The surface that the binder covers on this target, a DUF995 domain-containing protein from Paracoccaceae, is a short helix together with the loops and strands around it. It mixes small and branched hydrophobic side chains with acidic and basic ones. The binder is a nanobody, numbered sequentially along its chain rather than by an antibody scheme. All structures here are computed, so every effect on binding is a prediction rather than a measurement.

Target sequence: MRYFCAVLAMMAGPAFSDEWAALDGLEVAAALTDRTVDYEGAWQRFNASGTTLYNAGVDSWGTWAVRGSKYCSQWPPNSAWACFDVDLKVDGSAVRFRGQGADVTVGVYRSTQ

Starting design: QVQLVETGGGLVQAGGSLRLSCVASGGTDSISVMGWFRQAPGKERDFVAGINTRSGSTYYQDSVKGRFTISRDNAKNTVYLQMNSLKPEDTAVYYCKAVYMIGGVIVDLDGVWGRGTLVTVSS

Co-folded model of the target and the binder:
Amino acid sequence: MRYFCAVLAMMAGPAFSDEWAALDGLEVAAALTDRTVDYEGAWQRFNASGTTLYNAGVDSWGTWAVRGSKYCSQWPPNSAWACFDVDLKVDGSAVRFRGQGADVTVGVYRSTQ
Amino acid sequence: QVQLVETGGGLVQAGGSLRLSCVASGGTDSISVMGWFRQAPGKERDFVAGINTRSGSTYYQDSVKGRFTISRDNAKNTVYLQMNSLKPEDTAVYYCKAVYMIGGVIVDLDGVWGRGTLVTVSS
């Protein structure tokens, strides 16, 4: 006779969820200006001039601005601006761009050294 | 504790100019970024302009670029907002805000706010 023992693996969460704080317009400007963030397979630099460089293997130049509390960008040849809410990770290591719905992109700050 | 006092608000005709001042006092060495917001009646507080007090980098809302200039006198712990070519839609209470950063990281998102100064632009 064989007993089937159901082993209940309790998945204990090893850590609590990360905390994020929503930024106002001044904080968005401060968090992005002259900074570079890394995405999965890409990176982006936000220049004080209002230009932004996105690289996913090839350079793409756009324009960015703060409107209200949002980060907004425009990417030629498209003339439309896209705007996102911005959160800062509580430990200061990353920013998060929130689009409509569940559209979320995390950029980790690149080391300056 | 850091305190912020705004001055320079008033009544001005459309096309006119005003200069706002924000004087910071108290432990100001921790302030890395200062800026201006405005709130029109019944509207949310809106970002206008900011300055990194160490690098001198400036940031502007699109609607004020070319008309407004932010600057800082570090010796006086004062940030200025020069407002030119004023329009009735610039009418608002203008607030100064200071933000604390250490090592390029914002460490207190609440920051410090001034009490505000009223700007009224008549047509």

In the starting model, the binder's framework residues F37 and F47 pack against target L26 on the helix, and binder D62 forms a salt bridge with target R67. CDR1 and CDR2 lie along the helix, while CDR3 reaches from it to target R35 and L88. Each candidate is compared with the parent sequence, the best design up to that point.

The first candidate makes the change Y59L in CDR2, where the tyrosine packs against target A29 and T33. The result is a predicted loss. The model cannot place this binder with confidence, so its contacts are unknown. Leucine may lack the reach and flat face needed to cover these small residues.

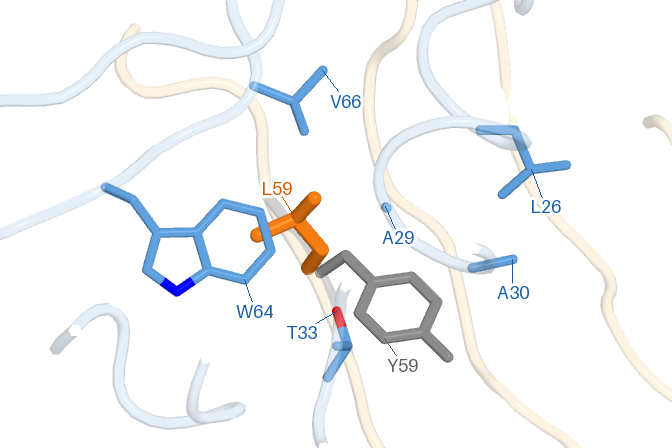
Y59L overlaid on the parent pose near target A29 and T33, with the old side chain gray, the new one orange and target residues blue. Dashes in these pictures mark polar contacts in a single prediction; the text goes by what most predictions agree on, which may be fewer bonds.

The next candidate combines M34Q in CDR1 with K97Y in CDR3. The methionine only grazes target L26, whereas the lysine packs on it and forms salt bridges with target D24 and E27. The pair ranks lower and has no reliable pose. Removing a positive charge beside these carboxylates is a plausible cause, though M34Q may contribute.

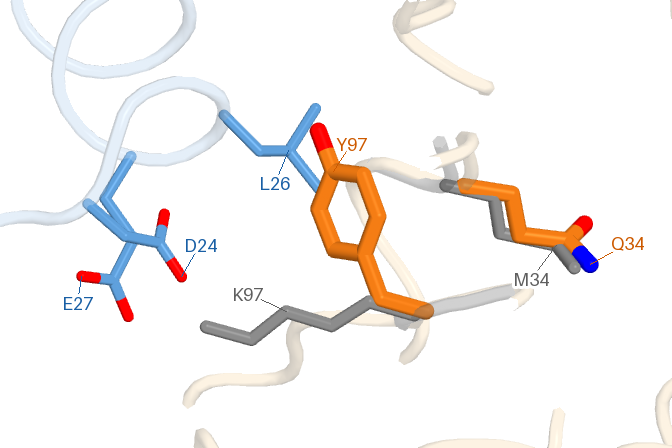
K97Y and M34Q overlaid on the parent pose beside target D24, L26 and E27.

V99L and M101R alter CDR3 residues that rest on target L26 and A30, respectively. Together they are predicted to diminish binding, and the binder's placement becomes uncertain. An alanine offers arginine no partner for its charge, but this candidate alone cannot separate the changes.

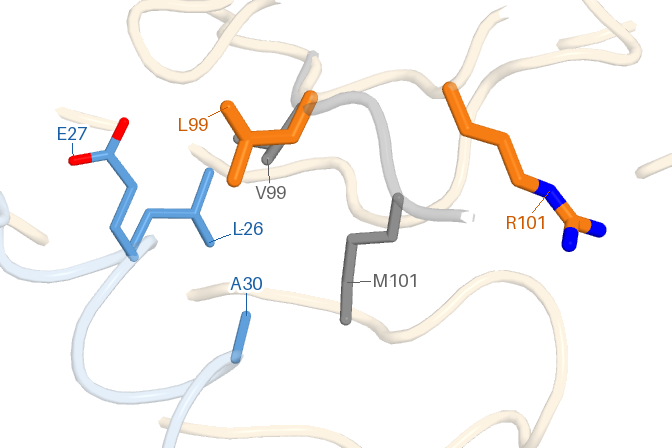
M101R and V99L overlaid on the parent pose near target L26, E27 and A30.

Y59I with K97F replaces both the tyrosine over target A29 and T33 and the lysine paired with target D24 and E27. This candidate comes out behind in the prediction, without a dependable pose. It gives up the ring at one position and the charge at the other, and either could matter.

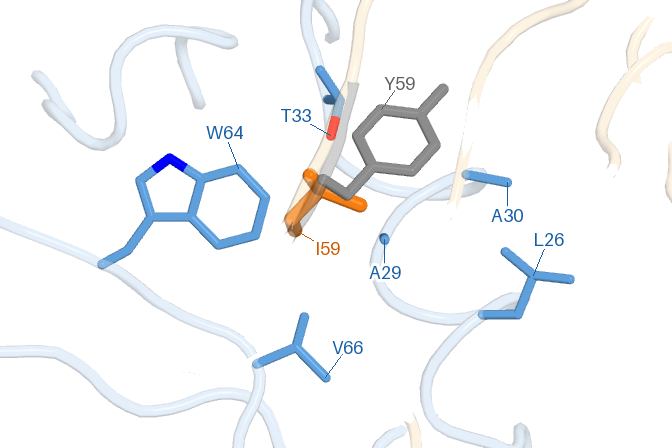
Y59I overlaid on the parent pose near target A29 and T33.

Another candidate pairs T58Y, at a CDR2 threonine that brushes target A48, with K97H at the salt-bridging lysine. Predicted binding is weaker, and no convincing complex emerges. Histidine is shorter than lysine and mostly uncharged at neutral pH, so it probably serves the acidic residues poorly. The tyrosine's share is unknown.

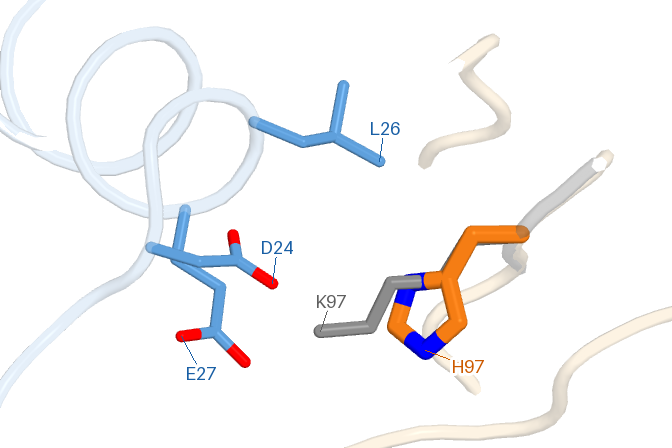
K97H overlaid on the parent pose beside target D24, L26 and E27.

K97H is then combined with V33M, which lengthens a CDR1 side chain lying against target L26 and A30. The combination ranks lower, again with an unsettled pose. Every candidate so far that removes K97 fares this way, which suggests that its charge matters, although each carries a second change.

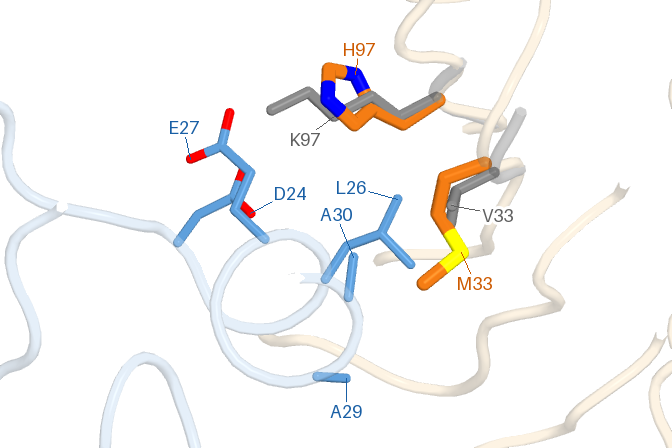
K97H and V33M overlaid on the parent pose near target D24, L26, E27 and A30.

G35K puts a long, charged side chain at a CDR1 glycine in light contact with target L26. It brings a predicted loss and leaves the binding mode unresolved. There may be little room here, and lysine would carry charge into the hydrophobic packing around that leucine.

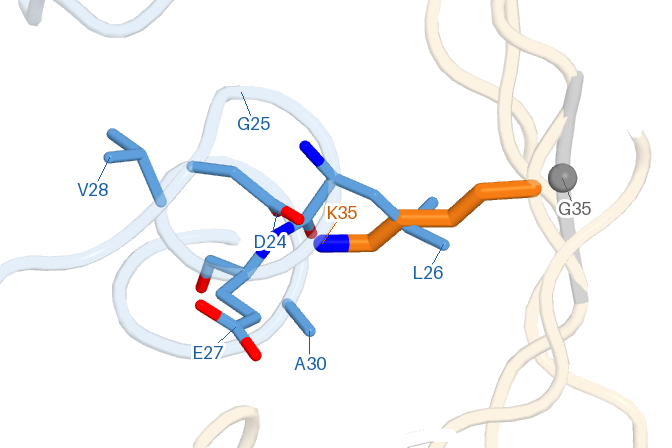
G35K overlaid on the parent pose near target D24, L26 and E27.

G35S gives the same glycine a small polar side chain, while M101F sets a ring where methionine meets target A30. The candidate comes out behind in the prediction, with no trustworthy pose. Either added bulk could crowd the helix, and their effects cannot be told apart.

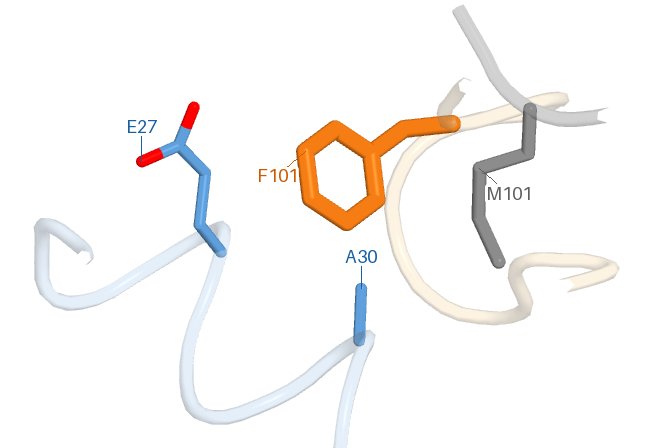
M101F beside target E27 and A30.

I106V removes one methyl group from a CDR3 residue that packs against target E27 and L88. This is predicted to diminish binding, and the model does not settle on a placement. The full length of isoleucine may be needed to span the gap between helix and strand.

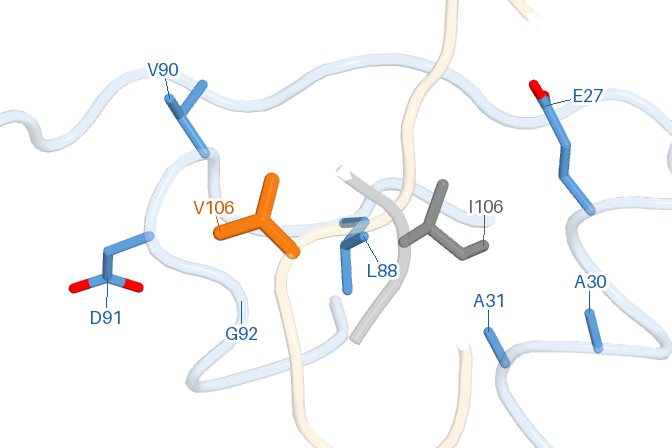
I106V among target E27, A30, A31 and L88.

G50I in CDR2 and V105Q in CDR3 replace residues that make only glancing contact with target L26 and G92, respectively. Predicted binding is weaker and the pose is in doubt. Isoleucine might obstruct the space that the target leucine occupies, but the glutamine cannot be excluded as a cause.

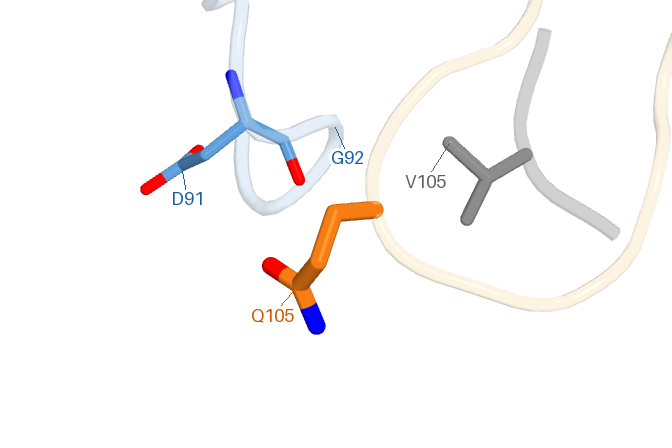
V105Q overlaid on the parent pose near target D91 and G92.

V99L is next made alone, at the valine resting on target L26. It yields a predicted gain and enters the parent sequence. Leucine keeps that contact and also packs against target E27, so its extra reach probably fills space along the helix. By comparison, the earlier loss with V99L and M101R points to the arginine.

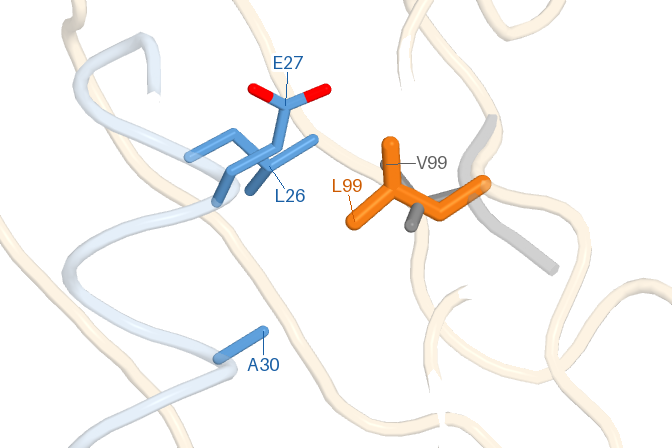
V99L beside target L26, E27 and A30.

S57T changes a CDR2 serine that hydrogen-bonds to target D34, and the accompanying D108N changes a CDR3 aspartate with no lasting target contact. The candidate ranks higher, and both changes are carried forward. T57 loses the hydrogen bond and only skims target T33, D34 and A48, while N108 still makes no consistent contact. Binder V105 now packs on target G92, but binder V33 leaves target A30 and binder L109 leaves target L23 and E27. These contacts do not explain the gain, though shedding a negative charge may help against an acidic patch.

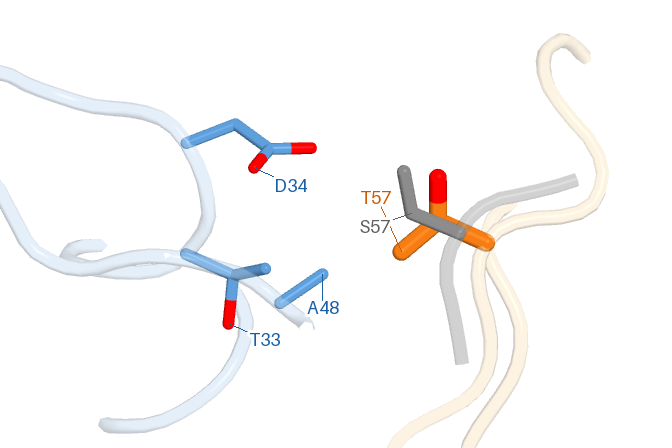
S57T near target T33, D34 and A48.

K97R exchanges the lysine at target D24 and E27 for another cation, and G104N replaces a CDR3 glycine whose backbone hydrogen-bonds to target R35. The outcome is a predicted loss. Yet arginine retains the salt bridges and the packing on target L26. N104 bonds to target R35 and the backbone of G92, and packs on target G92 and Y109, while binder V105 loses its packing on G92. The contacts give no clear reason for the loss; strain in a loop deprived of glycine is one possibility.

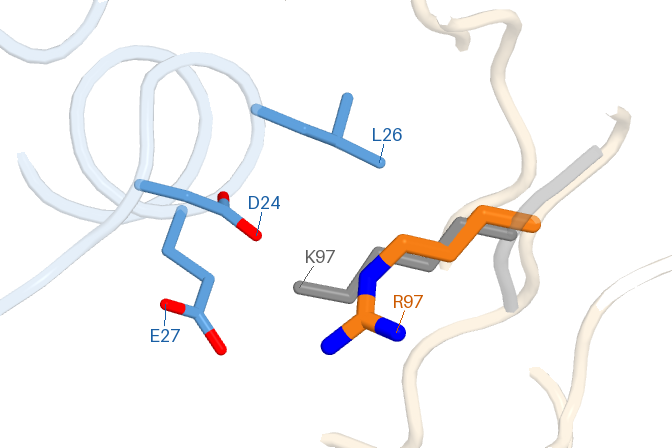
K97R beside target D24, L26 and E27.

T57V removes the hydroxyl from the threonine skimming target T33, D34 and A48, and G103N alters a CDR3 glycine with no regular target contact. Predicted binding is essentially unchanged, so the parent sequence stays. Valine makes the same light contacts, N103 makes no stable ones, and binder Y59 loses a contact with target A30. The hydroxyl at position 57 appears dispensable in this setting.

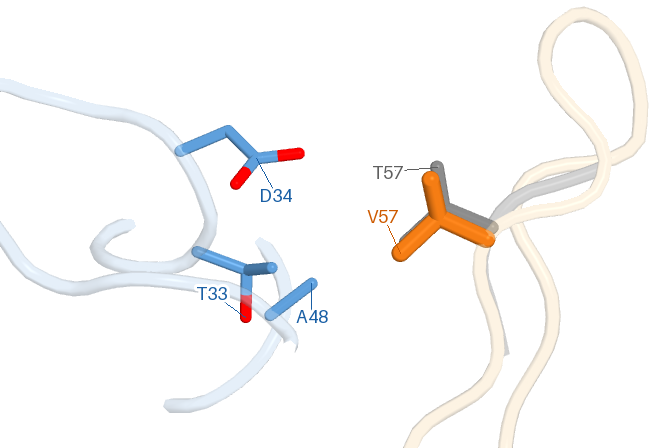
T57V near target T33, D34 and A48.

M101L and D110G both lie in CDR3, where the methionine by now only brushes target A30 and the aspartate has no persistent contact. They are predicted to boost binding, and both join the parent sequence. L101 packs on target A30, and the backbone of G110 hydrogen-bonds to target E27. Binder I106 gains packing on A30 and binder L109 on target L88, while binder Y59 and V105 lose theirs on target A30 and G92, respectively. Removing an acid near E27 may let the loop settle closer to the helix, though the leucine could contribute as much.

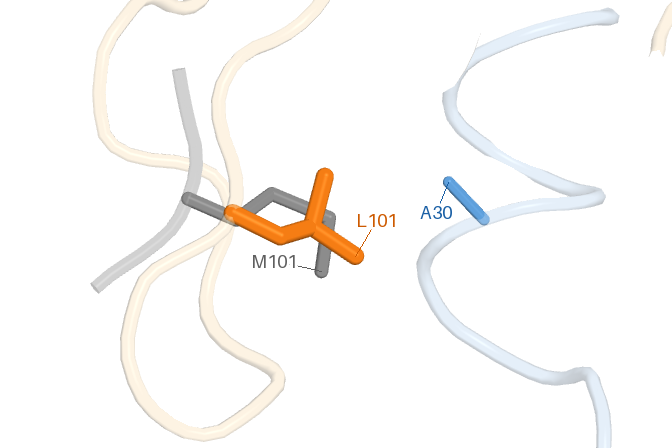
M101L beside target A30.

G104V and G110T put β-branched residues at the glycines whose backbones bond to target R35 and E27, respectively. The predicted loss is large. The pose shifts and neither new residue holds a target contact. Binder L101 and I106 come away from target A30, and I106 from target E27, although binder F47 and Y59 pick up packing on target A29 and A30, respectively. Branching beside the backbone restricts its angles, which may disrupt the loop's shape at either position.

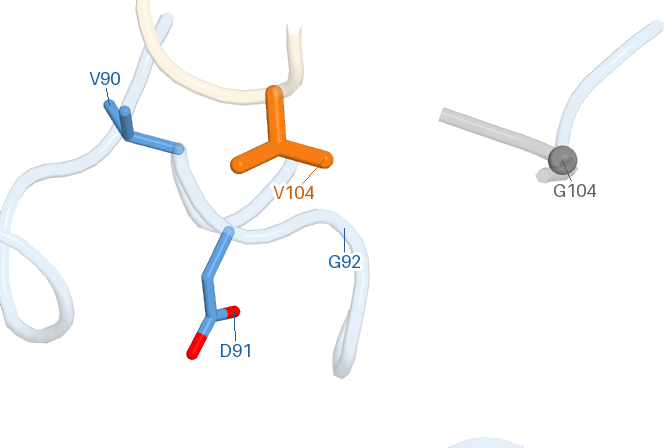
G104V near target V90, D91 and G92, with the parent binder overlaid on the new pose.

V105R replaces the valine grazing target G92, and G110N replaces the glycine bonded to target E27. This candidate ranks about level with the parent sequence, which is retained. R105 hydrogen-bonds to the backbone of G92, and N110 preserves the backbone bond to E27. Position 110 therefore seems not to require glycine, perhaps because asparagine also accepts backbone angles that threonine resists.

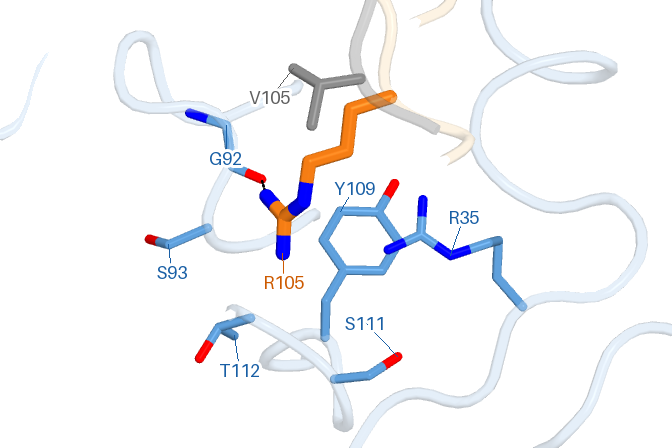
V105R near target R35, G92 and S93.

The best design overall carries S57T, V99L, M101L, D108N and D110G. It ranks far higher than the starting design in predicted binding, and its interface is modeled with confidence.

Final design: QVQLVETGGGLVQAGGSLRLSCVASGGTDSISVMGWFRQAPGKERDFVAGINTRSGTTYYQDSVKGRFTISRDNAKNTVYLQMNSLKPEDTAVYYCKALYLIGGVIVNLGGVWGRGTLVTVSS

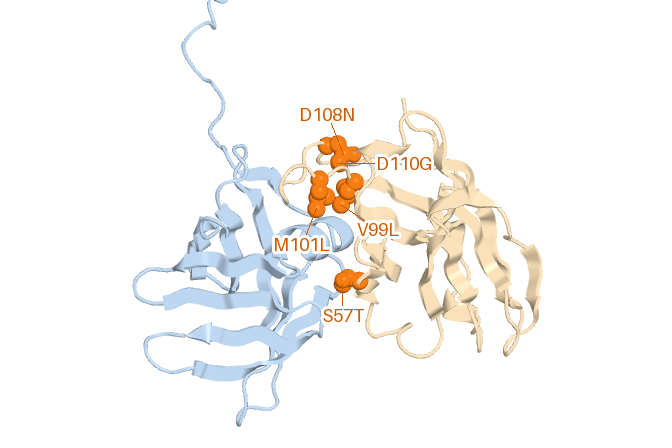
The final complex, with the target pale blue, the binder pale orange and the side chains that differ from the start as orange spheres.

Against this target, the predictions favor a close hydrophobic fit around the helix, flanked by complementary charges. Binder V33, F37, F47 and L99 surround target L26, with leucine preferred to valine at 99. Aromatic Y59 covers target A29 and T33, L101 and I106 cover target A30, and L109 packs on target E27 and L88. Binder K97 supplies the positive charge for target D24 and E27, and binder D62 pairs with target R67, although neither D62 nor the phenylalanines are varied here. CDR3 adds backbone hydrogen bonds to target R35 and E27, which in the best-ranked designs come from glycine at 104 and glycine or asparagine at 110.

The predictions weigh most directly against leucine at binder position 59, lysine at 35, arginine at 101 and a shorter side chain at 106. On the less certain evidence of paired changes, they also discourage replacing K97, adding bulk at 50, placing β-branched residues at 104 and 110, and keeping acids at 108 and 110. Binder positions 57, 103 and 105 appear more tolerant, and additional hydrogen bonds at the edge of the site do not reliably improve predicted binding.